# Side-chain swaps in an antibody Fv modelled against a NIPSNAP domain-containing protein

Target, a NIPSNAP domain-containing protein from Aquiluna: MRTFQLRRYDIAEGKMPEFTAWLDQTLIPVRKQFGFQIEFRLIETKANRFIWCVSLPGDEAEFLKVQDAYAASAERAAAFESFPECIESSEIGFVEALDLSK

Starting Fv and first reference, with heavy and light chains each numbered sequentially: VH: EVQLVESGGGLVQPGGSLRLSCAASGFTLSDYAMHWVRQAPGKGLEWVASITRRGRKTYYADSVKGRFTISADTSKNTAYLQMNSLRAEDTAVYYCARDKYVGLFFGPPAYWGQGTLVTVSS VL: DIQMTQSPSSLSASVGDRVTITCRASQSNYLSLAWYQQKPGKAPKLLIYSAILLQSGVPSRFSGSRSGTDFTLTISSLQPEDFATYYCQQSSNTQLTFGQGTKVEIK

This is the structural model for those sequences.
């Protein structure tokens, strides 16, 4: 069993390249250290919106415990020192993955 | 050790102004969202204002919008609430609070000062 | 905007009782929902965050749960020091919202 969390961000105009570079080079490595799997990352170009999904093994309570350790970590705090300050709004929630293929 | 110390409360006449300060220690204030929450005597908690990481955005409750301004001074590691056009219903203990995590947007206010009393009375 | 209805507004219970306080939100956001305890003359104290996670230093008799947009704080065996007012709290991108509070009085 895996728990999935969908994350949707409105990105400041002109900042998508900086955001994706920071995410890929700096933040995603930290998430992987905590066991997160990155399911997908998408840019909705006309809306300047970044959409991505992360997952962990186990149920929602287990997910929240690992996310708490990640959120409190010195590694995450250090990653945010170079954050380009570009997220205008966010919408984050747990989602259910449907089996679309094999 | 994370600490928040509010100051600047007191007695003020209706229509007057006060500036509240929230001095932070043990963390870099600009890395976190900061909040002002008030509590009128015998009443519940009421959110007043918030400032996001690096001061990028500010938000206000409808009851104070246009009269109150939240700000932060990174060099002093201090957040402020400028309160203008004060009314009797603004009488409350004012708390500052910091989010639990280094944050992009609002999480739970996890660290609270002890509050400063503002009394608006003729 | 988030709207929250907290119930009951007050309750009386004996030491050792199981106490349940509910908060209904207009939308669900596990990452922002929290429970606070406040004693007279003191600042609020965070008990539960992310709906279900226990803050460090909070006794294990406190727990949180969620069913849809209904959130519950439970005290499994009420102690004399649990006499206080309890608030739920949720955040959006633009505001914080507190429930109206539940005053717990020891019978």
């Amino acid at each position: 069993m895996r728990t999935f969390q969908l994350r949707r961000y409105d990105i400041a105009e002109g900042k998508m390249p900086e955001f994706t570079a920071w995410l890929d080079q700096t933040l995603i490595p930290v998430r992987k250290q905590f066991g997160f799997q990155i399911e997908f990352r998408l840019i909705e170009t006309k809306a300047n919106r970044f959409i991505w999904c992360v997952s962990l093994p186990g149920d929602e309570a287990e997910f929240l415990k690992v996310q708490d350790a990640y959120a409190a970590s010195a590694e995450r705090a250090a990653a945010f020192e170079s954050f380009p300050e570009c997220i205008e709004s966010s919408e984050i929630g747990f989602v259910e993955a449907l089996d679309l293929s094999k | 050790e994370v600490q928040l110390v509010e100051s600047g409360g007191g007695l003020v006449q209706p229509g007057g102004s006060l500036r509240l300060s929230c001095a932070a220690s043990g963390f870099t204030l600009s890395d976190y969202a900061m909040h002002w929450v008030r509590q009128a005597p015998g009443k519940g908690l009421e959110w007043v204002a918030s400032i996001t990481r690096r001061g990028r955005k500010t938000y206000y409750a409808d009851s104070v919008k246009g009269r109150f301004t939240i700000s932060a001074d990174t060099s002093k590691n201090t957040a402020y609430l400028q309160m203008n056009s004060l009314r009797a219903e603004d009488t409350a203990v004012y708390y500052c609070a910091r989010d639990k995590y280094v944050g992009l947007f609002f999480g739970p206010p996890a660290y609270w000062g002890q509050g400063t009393l503002v009394t608006v009375s003729s | 905007d988030i709207q929250m209805t907290q119930s009951p507004s007050s309750l009386s219970a004996s030491v050792g009782d199981r106490v349940t306080i509910t908060c209904r939100a207009s939308q669900s956001n596990y990452l922002s929902l929290a429970w606070y305890q406040q004693k007279p003359g003191k600042a609020p104290k965070l008990l539960i965050y992310s709906a279900i996670l226990l803050q460090s230093g909070v006794p294990s008799r406190f727990s949180g749960s969620r069913s849809g947009t209904d959130f519950t704080l439970t005290i499994s065996s009420l102690q004399p020091e649990d006499f206080a007012t309890y608030y739920c709290q949720q955040s959006s991108n633009t505001q914080l919202t507190f429930g109206q509070g539940t005053k717990v009085e020891i019978k």

All structures and binding effects described here are computed predictions, and none is measured.

(1) The first mutant combines heavy Y101R (CDR-H3), light L53Y (CDR-L2) and light N93L (CDR-L3). Heavy Y101 hydrogen-bonds to target D68 and lies against A71 and A72 on the same helix. Light L53 touches target L64 and D68, while light N93 touches target S89 and hydrogen-bonds to S90. The predicted consequence is that binding worsens sharply. The pose shifts: the arginine bonds to the backbone of target A72, the tyrosine meets A69 and A72, and the leucine meets Y9 and S90. Heavy L104 and F105 lose target F83 and I87, respectively, so a poorer fit along the helix may disturb nonpolar contacts elsewhere.

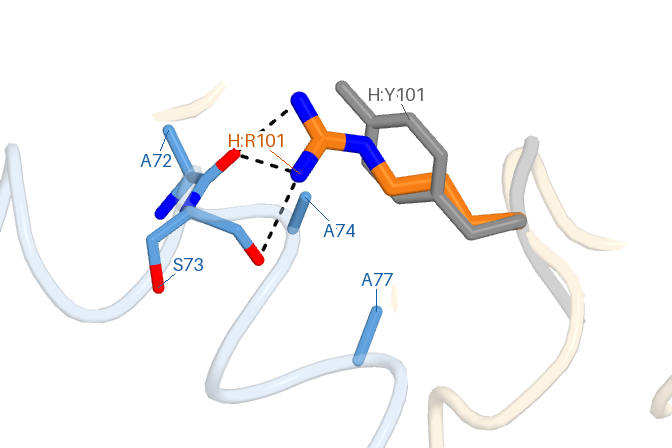
Heavy Y101R near target A72, S73 and A77, with the old binder laid onto the new pose, the old side chain gray, the new one orange and target residues blue. The close-ups each come from a single predicted structure, whose polar contacts are dashed; the text goes by what most predictions agree on, which may be fewer bonds.

(2) This mutant carries heavy R53H and R54Q (CDR-H2) with heavy F105I (CDR-H3). Both arginines form salt bridges with target E85, and heavy R53 also rests on target F80 and bonds to its backbone. Heavy F105 covers target I87, S89 and S90. The mutant's modelled grip is looser than before. The histidine and glutamine only graze target E85 and E81, respectively, and the isoleucine finds no stable contact. Losing positive charge beside an acidic loop and losing the ring's reach probably both contribute.

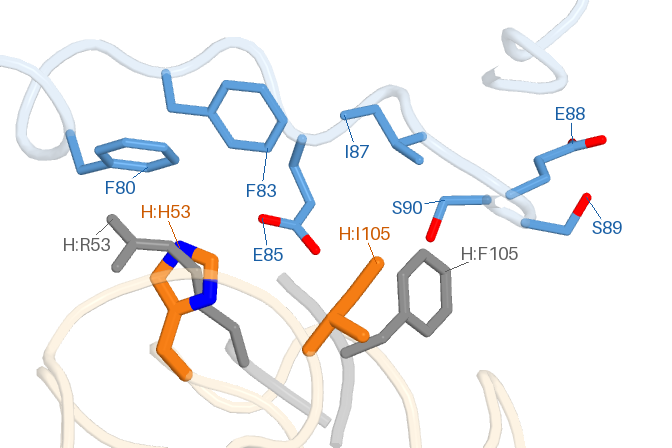
Heavy F105I and R53H with target F80, E85, I87 and S90.

(3) Heavy Y101W and light L53M replace the tyrosine on target D68, A71 and A72 and the leucine on target L64 and D68. The net prediction is much poorer binding. The tryptophan keeps only target A71, and the methionine moves to K65. Both swaps preserve general chemical character, which suggests that this helix is selective about shape.

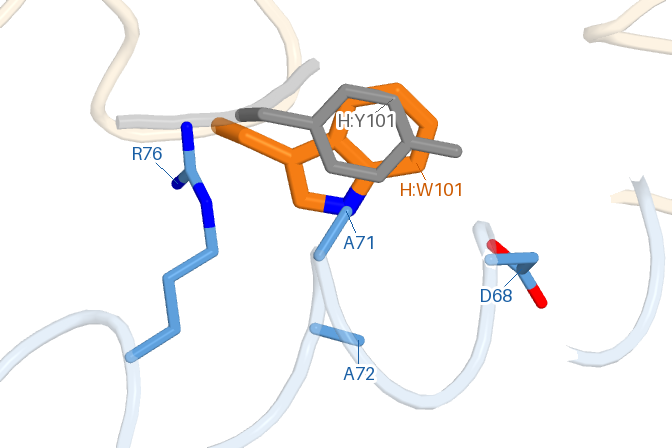
Heavy Y101W with target D68, A71, A72 and R76.

(4) Heavy R53W replaces an arginine that engages target F80 and E85, and light Y30R (CDR-L1) replaces a tyrosine lying against target E60 and F94. Grafting these onto the reference greatly loosens its predicted grip. The tryptophan still touches target F80 but makes neither the backbone bond nor the salt bridge, and the new arginine has no lasting partner. Nonpolar contact alone seems an inadequate substitute for heavy R53, although the light swap may share the cost.

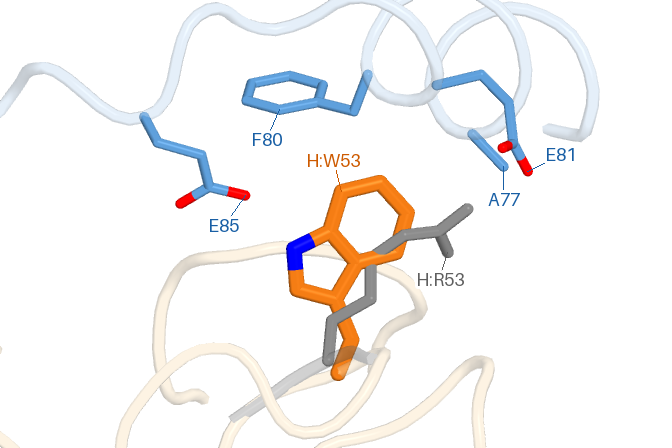
Heavy R53W near target F80, E81 and E85, with the old binder laid onto the new pose.

(5) Heavy R53N removes the same arginine from target F80 and E85, alongside light I52T (CDR-L2), where isoleucine touches target A61 and L64. With these included, the binder is expected to fall far behind the reference. The asparagine makes no persistent contact, and the threonine merely brushes target L64. The likely reason is that these smaller polar side chains supply neither the charge for E85 nor the nonpolar cover for the helix.

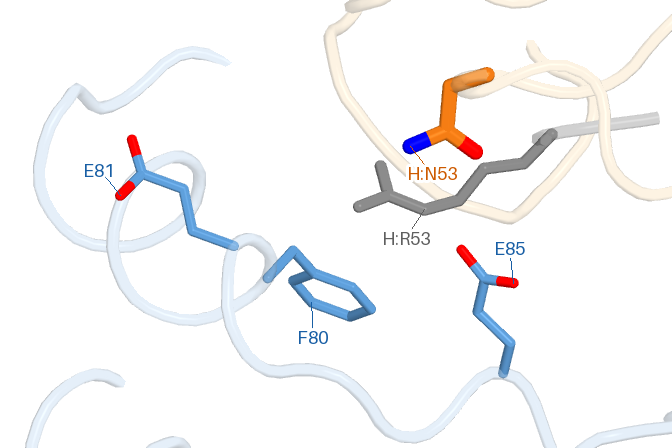
Heavy R53N with target F80, E81 and E85.

(6) The swaps are heavy V102P (CDR-H3), whose backbone hydrogen-bonds to target R76, and light L31Y (CDR-L1), where leucine touches target I92. This binder outperforms the reference in predicted binding and becomes the new reference. The proline preserves the backbone bond and may stiffen its loop. The tyrosine hydrogen-bonds to target E60 and lies against E60 and L64, its hydroxyl and ring suiting a patch that is part acidic and part nonpolar. Neither swap is tested alone.

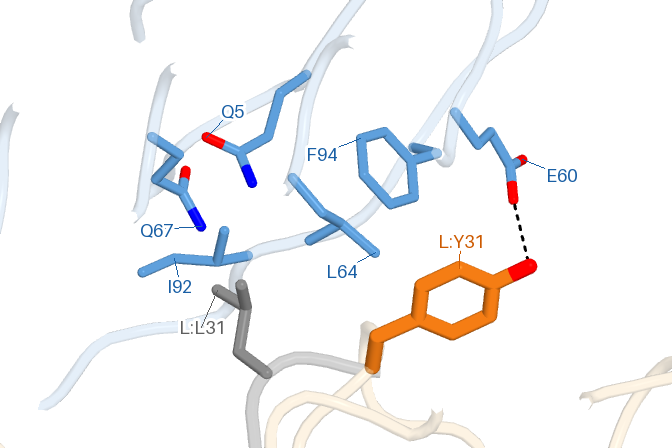
Light L31Y with target E60, L64, I92 and F94.

(7) Heavy R56Y (CDR-H2) is paired with light L53K. Heavy R56 bonds to the backbone of target E85 and I87, touches E85 and C86, and forms a salt bridge with E88. Light L53 spans target L64 and D68. In the prediction, binding worsens greatly. The tyrosine retains target E85 and C86 but loses the other links, while the lysine touches L64 without pairing with D68. The bulky ring may fit the target loop poorly, or lysine may cover the helix less well than leucine.

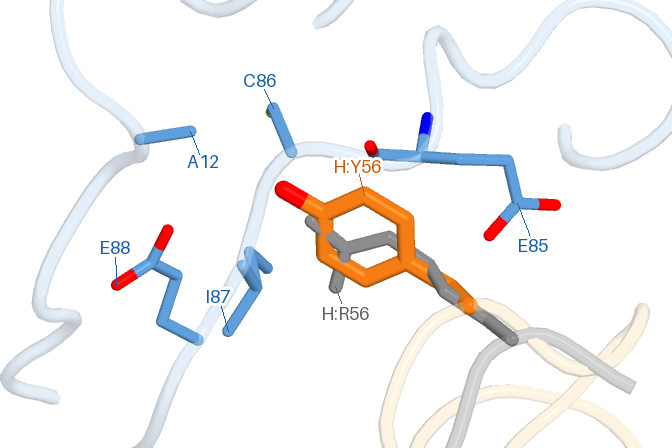
Heavy R56Y with target E85, C86, I87 and E88.

(8) Heavy G103S changes a CDR-H3 glycine that skims target R76, and light Y49K changes a framework tyrosine that rests against target D68 and hydrogen-bonds to it. The mutant's computed grip is looser than the reference's. The serine remains peripheral. The lysine forms a salt bridge with target D68, but heavy Y101 loses its hold on that residue. A charge pair apparently does not repay the loss of aromatic cover, though the serine could also constrain the loop unfavorably.

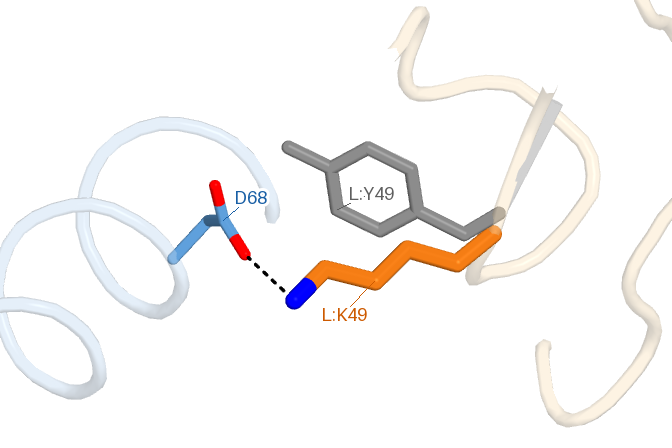
Light Y49K with target D68.

(9) Heavy K100Q and Y101S alter adjacent CDR-H3 residues: a lysine in marginal contact with target D68, and the tyrosine covering D68, A71 and A72. The overall result is far poorer predicted binding. The complex cannot be placed reliably, so no new contacts can be assigned. Serine is plausibly too small to cover the helix as the ring does.

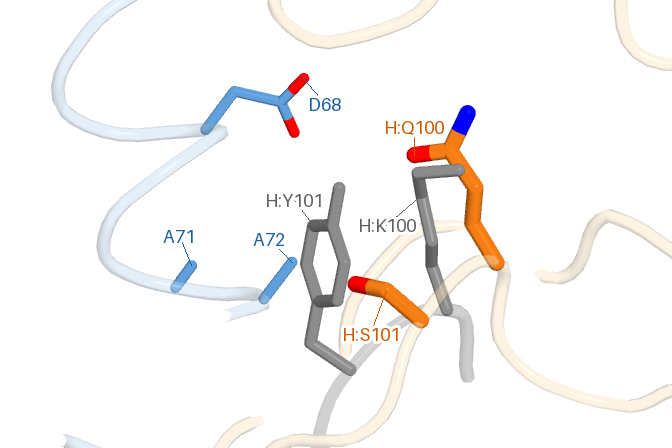
Heavy Y101S and K100Q with target D68, A71 and A72.

(10) Heavy Y101V replaces the ring on target D68, A71 and A72, and light I52W replaces the isoleucine on target A61 and L64. Adding them to the reference severely loosens the modelled grip. Again the binding arrangement is uncertain. Valine may leave a gap while tryptophan crowds the same helix, but there are no dependable contacts to confirm either idea.

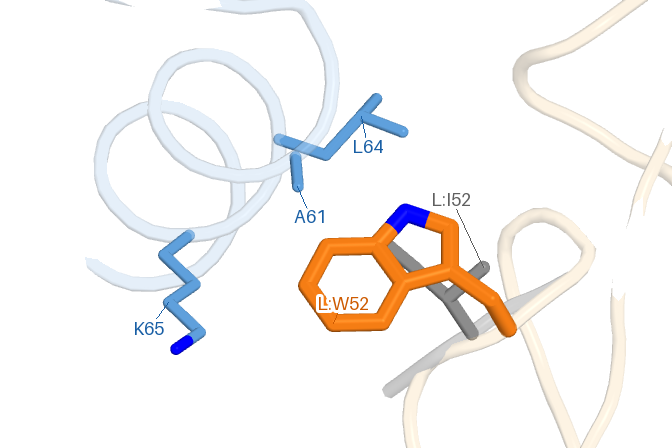
Light I52W with target A61, L64 and K65.

(11) This mutant carries heavy L104I (CDR-H3), light Y30L and light I52Q. In the reference, heavy L104 touches target F80 and F83, light Y30 touches target F94, and light I52 touches target A61 and L64. With these swaps, the binder is expected to underperform the reference. The isoleucine keeps both phenylalanines and adds target I87, the leucine disengages, and the glutamine keeps A61 and L64. The contacts explain little, although a polar amide may be a poor match for that nonpolar pair.

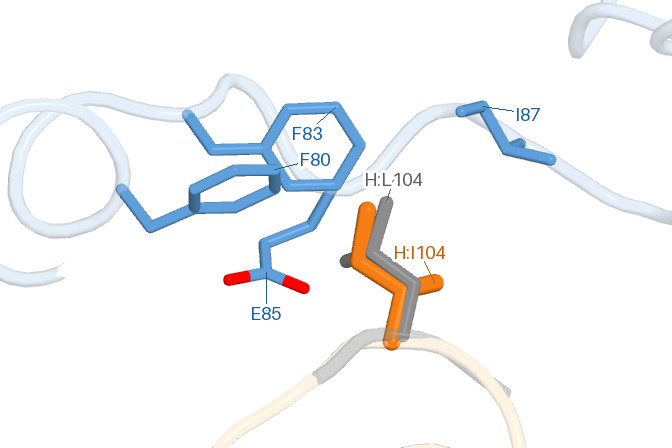
Heavy L104I with target F80, F83 and I87.

(12) Heavy R56A and K57Y (CDR-H2) come with light Y30D. Both heavy residues form salt bridges with target E88, the arginine also engaging E85, C86 and I87, while light Y30 touches target F94. The resulting binder beats the reference in predicted binding and replaces it. The alanine hardly reaches target E85, and the aspartate has no regular contact. The new tyrosine lies along target I87 and E88, and heavy Y59 gains a hydrogen bond to the E88 backbone. Light N93 loses its side-chain bond to target S90. A ring with a small neighbor may suit this stretch better than flexible charged side chains, whose exposed salt bridges compete with water.

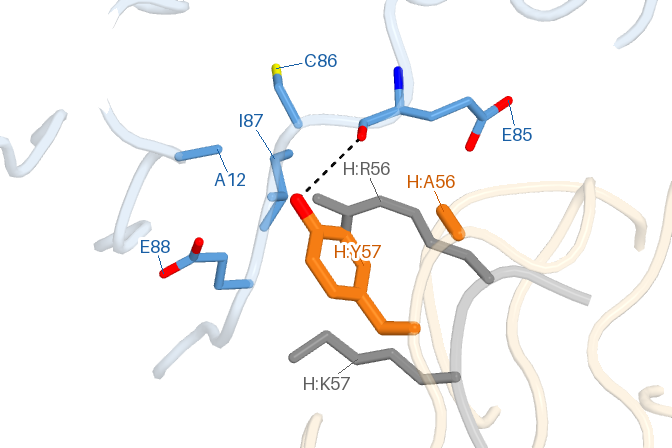
Heavy R56A and K57Y with target E85, C86, I87 and E88.

(13) Heavy L104P and P109F both lie in CDR-H3. The leucine now touches target F80, F83 and I87, whereas the proline has no consistent target contact. The computed effect is that binding improves, and this mutant becomes the reference. Heavy P104 keeps target F80 and F83 but gives up I87, and heavy F109 stays out of the interface. The contacts do not explain the gain, which may come from a more favorable loop shape.

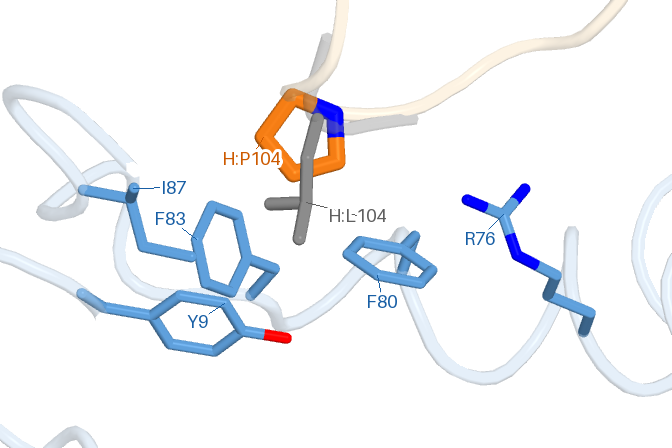
Heavy L104P with target F80, F83 and I87.

(14) Heavy Y57F and Y101F each remove a hydroxyl. Heavy Y57 lies along target C86, I87 and E88, and heavy Y101 bonds to target D68 while covering D68, A71 and A72. The predicted grip is about as tight as before, and the reference is kept. Heavy F57 retains the same partners, while heavy F101 releases target D68 but keeps both alanines. The rings therefore seem to matter more than their hydroxyls.

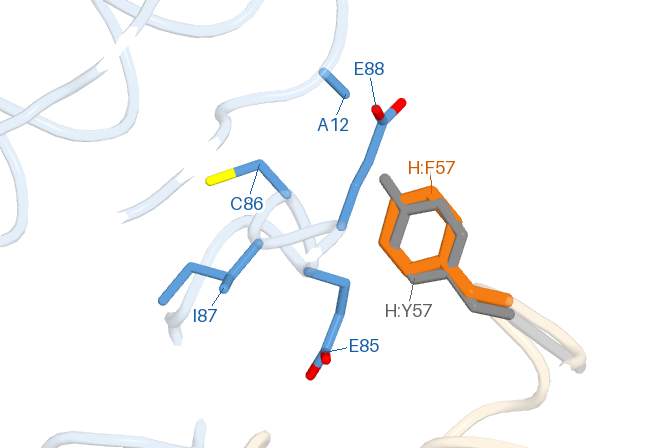
Heavy Y57F with target C86, I87 and E88.

(15) This mutant combines light Y31F, Y49K and L53V. Light Y31 bonds to target E60 and touches E60, L64 and F94. Light Y49 rests on and bonds to target D68, and light L53 spans target L64 and D68. On balance, predicted binding is poorer. The phenylalanine disengages, suggesting that a hydroxyl anchors the ring here. The lysine again pairs with target D68, and the valine trades L64 for K65. Any of these changes could contribute.

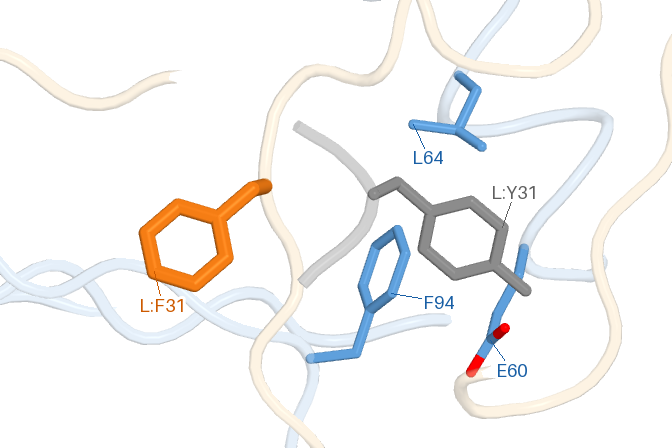
Light Y31F with target E60, L64 and F94.

The best design is mutant 13, which carries heavy R56A, K57Y, V102P, L104P and P109F with light Y30D and L31Y. Its interface is modelled with confidence, and it is predicted to bind far better than the starting Fv.

Final sequence: VH: EVQLVESGGGLVQPGGSLRLSCAASGFTLSDYAMHWVRQAPGKGLEWVASITRRGAYTYYADSVKGRFTISADTSKNTAYLQMNSLRAEDTAVYYCARDKYPGPFFGPFAYWGQGTLVTVSS VL: DIQMTQSPSSLSASVGDRVTITCRASQSNDYSLAWYQQKPGKAPKLLIYSAILLQSGVPSRFSGSRSGTDFTLTISSLQPEDFATYYCQQSSNTQLTFGQGTKVEIK

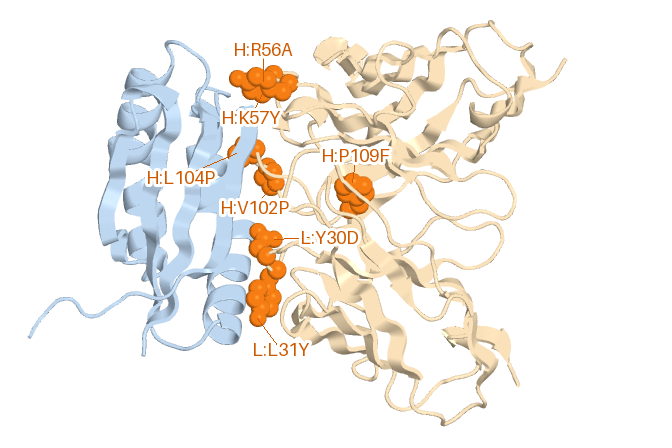
The whole final complex, with the target pale blue, the binder pale orange and side chains that differ from the start as orange spheres.

Along the target helix from E60 to A72, the predictions favor closely fitted rings and aliphatic side chains. These are tyrosine at light 31 for target E60 and L64, isoleucine and leucine at light 52 and 53 around target L64, tyrosine at light 49 for target D68, and tyrosine or phenylalanine at heavy 101 over target A71 and A72.

Elsewhere, they favor arginine at heavy 53 for target F80 and E85, and a ring at heavy 57 beside a small heavy 56 for target C86 to E88. In CDR-H3, prolines at heavy 102 and 104 keep contact with target R76, F80 and F83, while heavy F105 covers target Y9, I87, S90 and I92.

The predictions argue against replacing heavy R53 or light I52 and L53, against much larger, smaller or charged residues at heavy 101, and against lysine at light 49. Not every target acid needs an opposing charge: the best design pairs one with E85 but meets E60, D68 and E88 with tyrosines. Because every mutant combines swaps, these preferences remain inferences.